# Mutations in a nanobody directed at a bacterial aromatic ring hydroxylase

The target was a bacterial aromatic ring hydroxylase, or possibly one domain of it, and the binder was a nanobody (VHH) of 118 residues.

Target sequence: MVKKEDVMAKLKEVIDPEIGFSIVDLGLIYNVDIQNQGKKIVVDMTLTVKGCPLQYALTNMAKQKVEELEGVEEAVINLVWDPPWNPSMISDELKKRFGYATEDGK

Starting nanobody sequence: QVQLVEYGGGSVQAGGYLRLSCVASGSTYRIGLMGWYRQAPGKERELVASIFTNGAPWYADSVKGRFTISRDNAKNTVYLQMNSLKPEDTAVYYCAALTADEDMDLYWGQGTQVTVSS

Predicted starting complex, target first:
Amino acid sequence: MVKKEDVMAKLKEVIDPEIGFSIVDLGLIYNVDIQNQGKKIVVDMTLTVKGCPLQYALTNMAKQKVEELEGVEEAVINLVWDPPWNPSMISDELKKRFGYATEDGK
Amino acid sequence: QVQLVEYGGGSVQAGGYLRLSCVASGSTYRIGLMGWYRQAPGKERELVASIFTNGAPWYADSVKGRFTISRDNAKNTVYLQMNSLKPEDTAVYYCAALTADEDMDLYWGQGTQVTVSS
Repeated sequence: MVKKEDVMAKLKEVIDPEIGFSIVDLGLIYNVDIQNQGKKIVVDMTLTVKGCPLQYALTNMAKQKVEELEGVEEAVINLVWDPPWNPSMISDELKKRFGYATEDGK
Repeated sequence: QVQLVEYGGGSVQAGGYLRLSCVASGSTYRIGLMGWYRQAPGKERELVASIFTNGAPWYADSVKGRFTISRDNAKNTVYLQMNSLKPEDTAVYYCAALTADEDMDLYWGQGTQVTVSS
């Protein structure tokens, strides 16, 4: 059965084309909800800029990647804008790699 | 093999200003994150400021409001404008770059000395 970790691993394959890091490493994934015994996945995600002309391409890539998971029949990607993205939201892996203070990321 | 070269270090009196720059060369990958570290004598190296390709900056609390980071993506260059300098800002300042590739390699410059006297 699909787990949240499996969904996040697939989403890590989706690259923000402006910055070049994955949407997971940039902290763009706000929530993952697994429904219908893993058959339906609902993802709340944001973008670094509201109104980006690439938003449909990014959300479609995210949907396609999650739907590659065995047992997943449908992925729904919701674009959300609250809270607005900021650099403190990046993943712990990226923070550790570049040496951000972990106290700021509590 | 990214090479980073820092410019703009020097000596100033407290309350003064300096502008650092760092030029990156040799990258075949996008440099997704650039920044500045500093290391004072007897202390650990600390991240001072960073900036993503899209211009989003981050600052350590100790410099927020006094330092401004910026970058020119066409030149792979990052700048640090340091205003209202204090003696505690005295350190070797290192440019750093993280490539946006699968390995996310971190590269460092050789450092430039900043000295702020009372």

The site combined loop residues of the target, including E18 to F21, W85, I90, G99 and Y100, with helical residues, including L26, P87, E93, L94, R97 and F98. In the starting design, the nanobody's CDR2 lay against a hydrophobic patch around L26 and I90, while its CDR3 ran past F21 and R97. Framework and CDR side chains together surrounded target F98.

All structures and binding effects described here were predicted by computer rather than measured. Residues are numbered sequentially along each chain, without an antibody numbering scheme. Each variant was made from the best design so far and compared with it.

## A96G

The A96G mutation in CDR3 improved predicted binding. The alanine had rested against target F98, which the glycine only grazed. Elsewhere, binder S50 lost its side-chain packing with target Y100, and binder M104 lost contact with target E93. These losses do not explain the gain, although removing the methyl group may have given the F98 ring room to settle among its other neighbours. The mutation was carried forward.

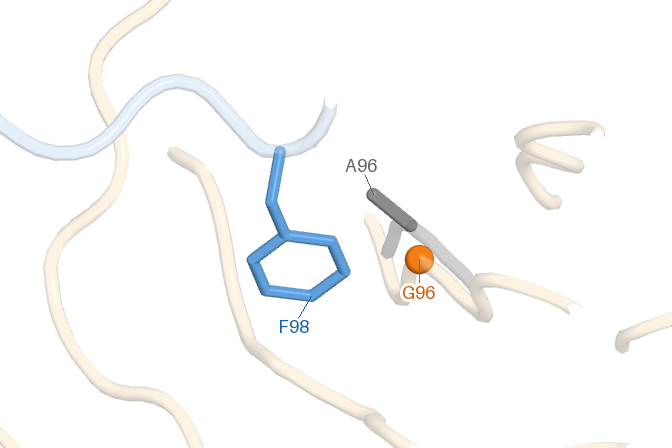
A96G beside target F98, with the old side chain in gray, the new one in orange and the target's residues in blue. The close-ups each come from a single predicted structure, whose polar contacts are dashed; the text follows the consensus of the predictions, so the two can differ.

## F52H

Predicted binding was greatly reduced by F52H in CDR2. The phenylalanine had occupied the hydrophobic patch formed by target I19, F21, L26, W85, P87, I90 and L94. With histidine, the nanobody could not be placed reliably, so no new contacts could be assigned. A smaller, more polar ring was probably ill suited to these largely nonpolar surroundings. F52 was retained.

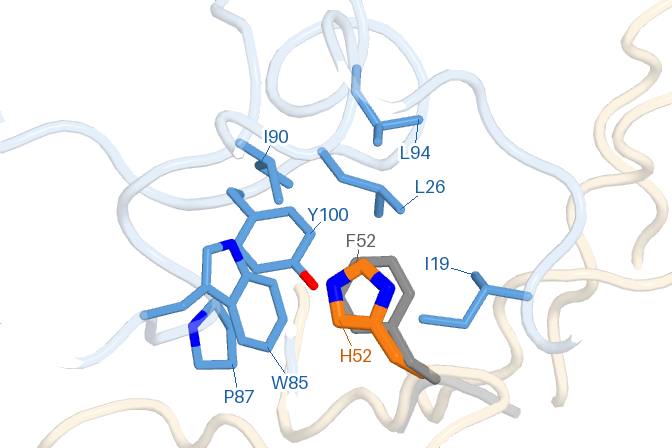
F52H, with the variant laid onto the earlier design's pose, among target I19, L26, W85, P87, I90, L94 and Y100.

## L106D

L106D, in CDR3, reduced predicted binding. The leucine had leaned against target F98, whereas the aspartate formed a salt bridge with target R97. Binder R30 and D101 gained hydrogen bonds to the target backbone at E18 and G20, respectively, but binder D103 lost its backbone hydrogen bond to R97. Salt bridges near a protein surface compete with water and often contribute little, and this one apparently did not repay the loss of a well-fitted nonpolar contact. The mutation was discarded.

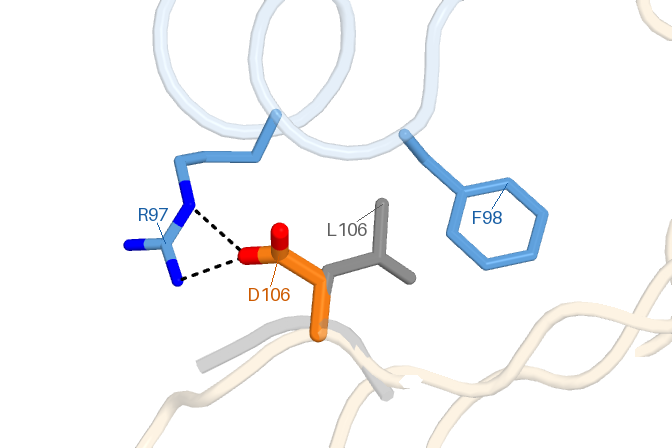
L106D beside target R97 and F98.

## L98F

With L98F, also in CDR3, predicted binding was again reduced. The leucine had touched target F21 and F98, and the phenylalanine kept these contacts while reaching target R97. Around it, binder F52 gained contact with target F98, but binder S50 and L106 lost their packing against that ring. The larger side chain may have disturbed an already close arrangement, and the leucine was kept.

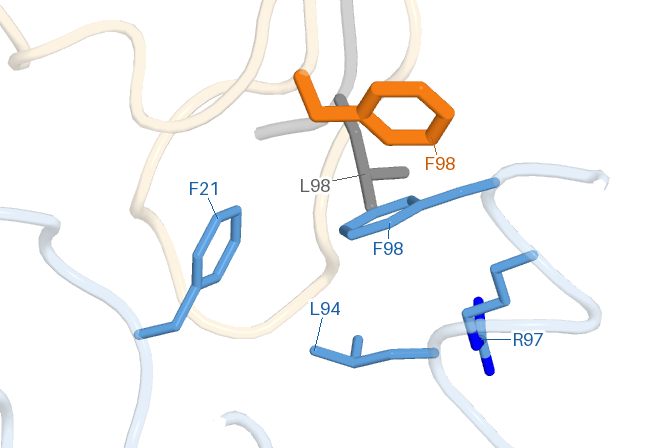
L98F in the binder, with target F21, L94, R97 and F98.

## G35L

Introducing G35L in CDR1 greatly reduced predicted binding. The glycine had lain at the edge of contact with target F98. The leucine found no stable partner on the target, and the whole nanobody shifted. Binder Y37 and L47 lost their contacts with F98, including the hydrogen bond from Y37 to its backbone, while binder L47 and W58 moved against target P87. The leucine probably filled space that the F98 ring needed. G35 stayed in place.

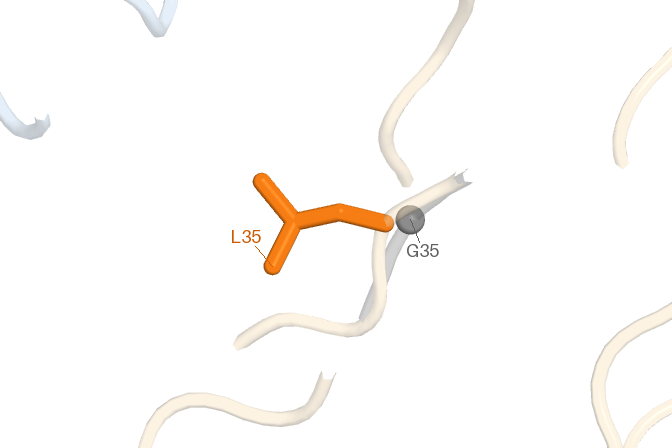
G35L, with the old binder laid onto the new pose and no target residue close enough to be drawn.

## W58F

The CDR2 mutation W58F caused a large reduction in predicted binding. The tryptophan had rested against target Y100. The phenylalanine kept that contact and added target P87, and binder N54 came to touch target E18. The contacts alone do not account for the result, though the broader indole ring may have covered the tyrosine more fully. The variant was set aside.

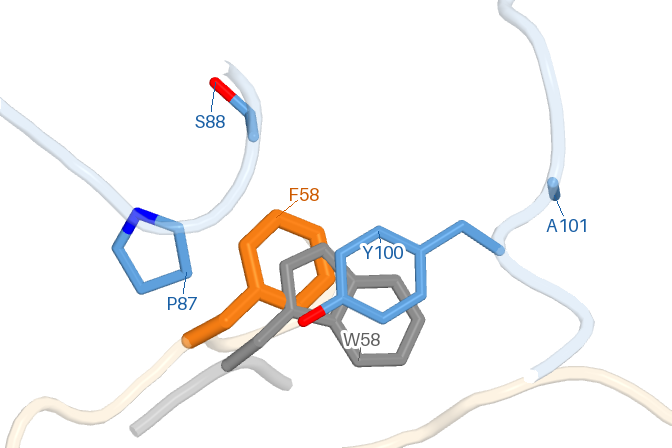
W58F with target P87, S88, Y100 and A101.

## F52Y

Predicted binding was also greatly reduced by F52Y. The tyrosine stayed in the patch occupied by the CDR2 phenylalanine, touching target I19, F21, L26, W85, P87 and I90, but it lost L94. Its hydroxyl group gained no hydrogen bond to the target. As with histidine, the likely cost was a polar group in a hydrophobic pocket, here combined with extra length. Phenylalanine remained at this position.

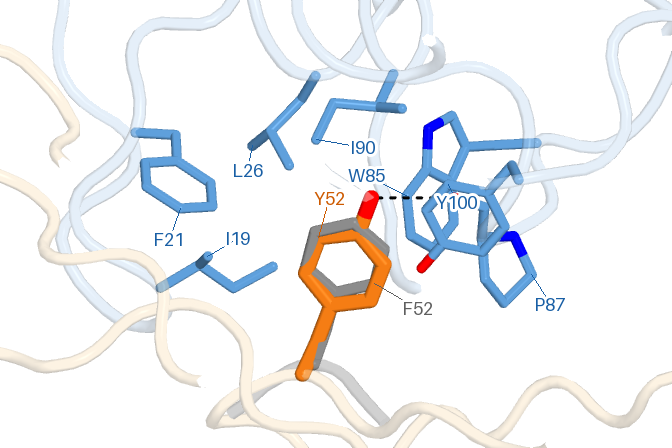
F52Y among target I19, F21, L26, W85, P87, I90 and Y100.

## T99E

T99E in CDR3 improved predicted binding. Threonine and glutamate alike made only marginal contact with target F21, and the new contacts appeared in CDR2 instead. Binder T53 gained a hydrogen bond to the backbone of target E18, binder N54 touched the same residue, and binder W58 reached target A101. The glutamate formed no salt bridge with the target, so its effect was presumably indirect, perhaps through the conformation of the loops. The best design so far now carried A96G+T99E.

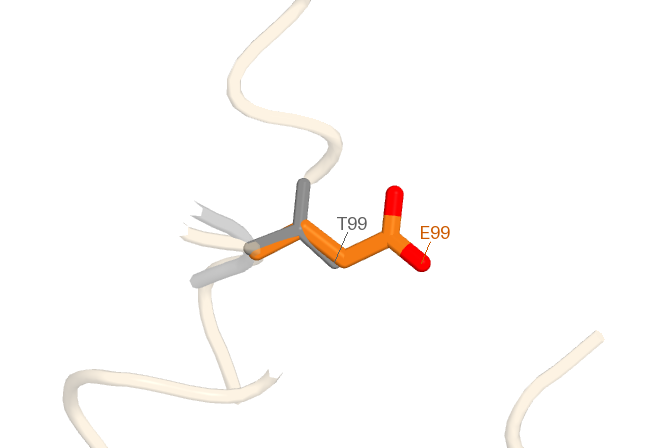
T99E, with no target residue close enough to be drawn.

## L106Y

The L106Y variant showed greatly reduced predicted binding. Like the CDR3 leucine it replaced, the tyrosine lay against target F98. Binder R30 gained hydrogen bonds to the backbone of target P17 and E18, while binder T53 lost its bond to E18. These exchanges do not readily explain so large an effect. Together with L106D, the result suggested that a compact aliphatic side chain fitted beside F98 better than a charged or bulky aromatic one. L106 was retained.

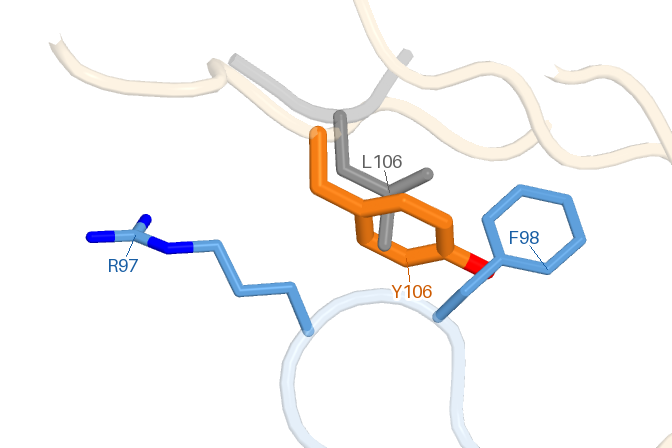
L106Y beside target R97 and F98.

## M104W

Predicted binding was improved by M104W in CDR3. The methionine had touched target F21 and made a backbone hydrogen bond to target R97. The tryptophan preserved these interactions and also spread against target D25, E93, L94 and R97. A broad, rigid indole can cover both hydrophobic residues and the aliphatic stems of charged ones, which probably suited this mixed surface. The mutation was added, making A96G+T99E+M104W the best design so far.

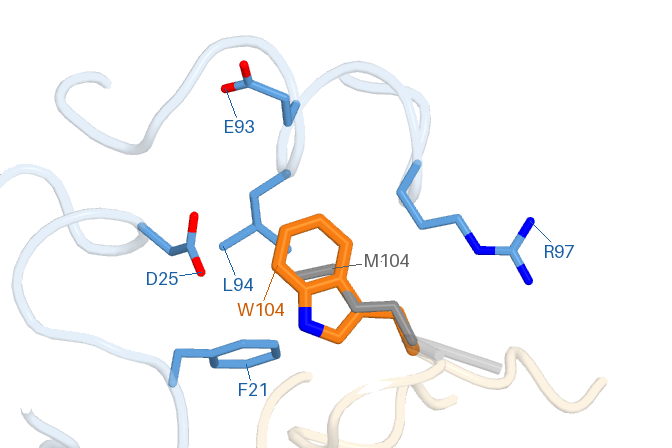
M104W with target F21, D25, E93, L94 and R97.

## P57T

P57T in CDR2 left predicted binding essentially unchanged. The proline had only brushed target P87, and the threonine did the same. Neither the rigid ring nor the new hydroxyl group appeared to matter at this peripheral position, and the mutation was not adopted.

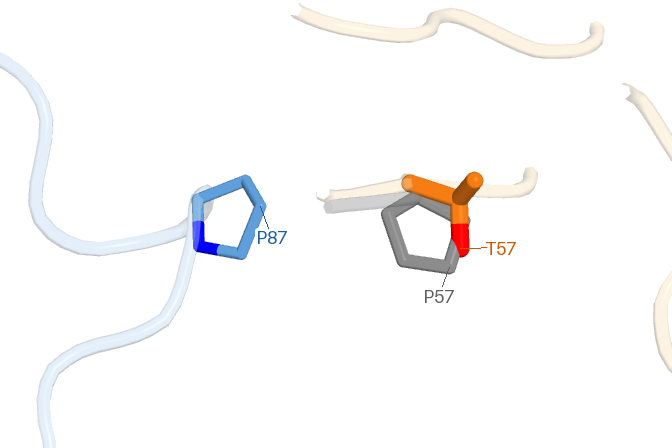
P57T near target P87.

## W104G

Removing the CDR3 tryptophan side chain with W104G greatly reduced predicted binding. The backbone hydrogen bond to target R97 survived, but the side-chain contacts with target F21, D25, E93, L94 and R97 disappeared. Binder D101 and E102 gained backbone hydrogen bonds to R97, which evidently did not compensate. The order of tryptophan, methionine and glycine suggested that this position contributed through the surface its side chain covered, although glycine may also have loosened the loop. W104 was kept.

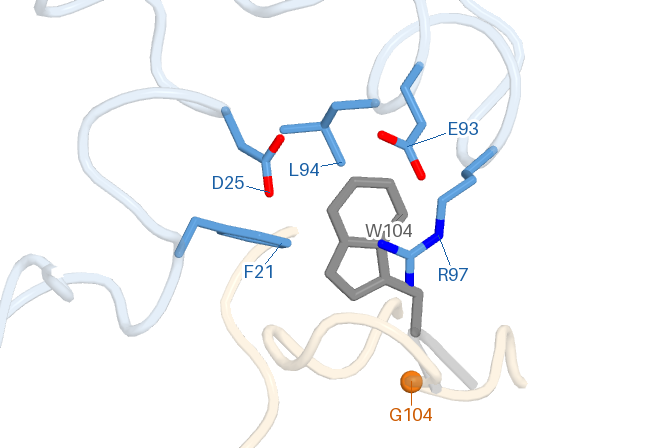
W104G with target F21, D25, E93, L94 and R97.

## T53V

After T53V in CDR2, predicted binding was about the same. The threonine had formed a hydrogen bond to the backbone of target E18. Valine, similar in shape but lacking the hydroxyl group, touched target I19 instead. The polar and nonpolar contacts seemed to be of similar value, and threonine remained in the design.

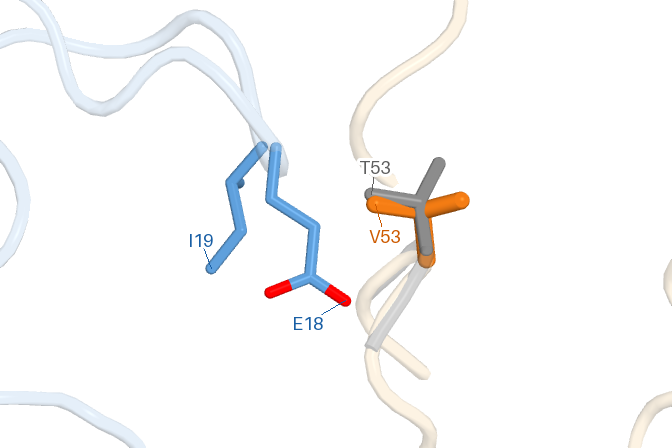
T53V beside target E18 and I19.

## M34H

The CDR1 mutation M34H made no appreciable difference to predicted binding. Both methionine and histidine were only marginally in contact with target F98. This position usually points into the core of a nanobody, which may explain its small influence on the interface. The mutation was not carried forward.

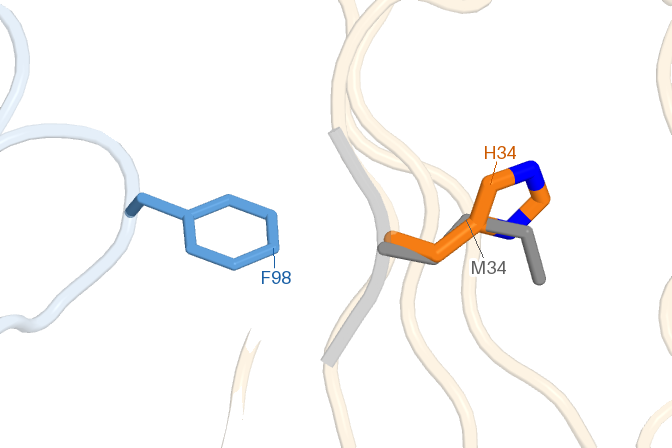
M34H near target F98.

## F52W

F52W greatly reduced predicted binding. The tryptophan kept the CDR2 phenylalanine's contacts with target I19, F21, L26, W85, P87 and I90, reached L94, and formed a hydrogen bond to target Y100. However, binder L33 lost contact with target F21, and binder N54 lost target I19. The larger ring may have pushed its neighbours off the surface. Taken with histidine and tyrosine, it suggested that the pocket required both the size and the nonpolar character of phenylalanine, which was retained.

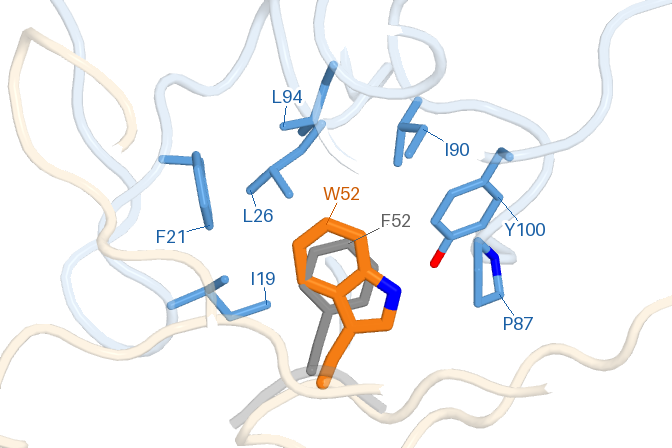
F52W among target I19, F21, L26, P87, I90, L94 and Y100.

## S50W

A large reduction in predicted binding followed S50W in CDR2. The serine had touched target F98 and formed a hydrogen bond to target Y100. The tryptophan kept contact with F98 and reached target I90, but the hydrogen bond was lost. Either that loss or crowding by the indole could have been responsible, and this variant could not distinguish them. The serine was kept.

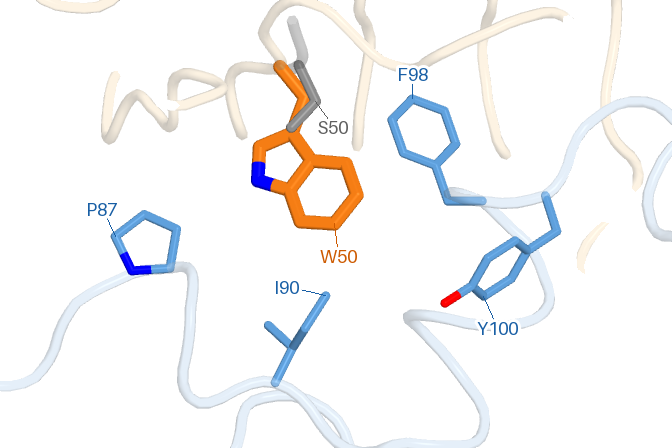
S50W with target P87, I90, F98 and Y100.

## The resulting design and the preferences of the site

The best design overall was A96G+T99E+M104W. Its predicted binding was greatly improved over the starting design, and its interface was modelled with confidence.

Final nanobody sequence: QVQLVEYGGGSVQAGGYLRLSCVASGSTYRIGLMGWYRQAPGKERELVASIFTNGAPWYADSVKGRFTISRDNAKNTVYLQMNSLKPEDTAVYYCGALEADEDWDLYWGQGTQVTVSS

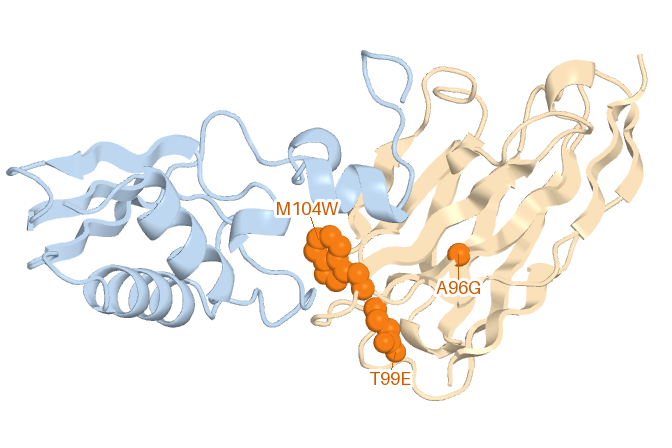
The whole final complex, with the target in pale blue, the binder in pale orange and the side chains that differ from the start as orange spheres.

The predictions favored an interface carried by aromatic side chains of the right size. The target's hydrophobic pocket around I19, L26, W85 and I90 preferred phenylalanine at binder position 52 over every other ring tried. Tryptophan was favored at binder position 104, covering target F21, D25, E93, L94 and R97, and at position 58, against target Y100.

Target F98 was best accommodated by a close-fitting surround with room for its ring. On the binder, this meant glycines at 35 and 96, leucines at 98 and 106, and a small serine at 50 that also bonded to target Y100. Binder L33, Y37 and L47 completed the surround but were not varied. Glutamate was favored at binder position 99 without a clear structural explanation, while positions 34, 53 and 57 tolerated the mutations tried.

The predictions argued against adding bulk around target F98, placing polar or oversized rings in the hydrophobic pocket, and shrinking the side chain at binder position 58 or 104. They also disfavored giving up a well-fitted nonpolar contact for a salt bridge or additional backbone hydrogen bonds to target R97.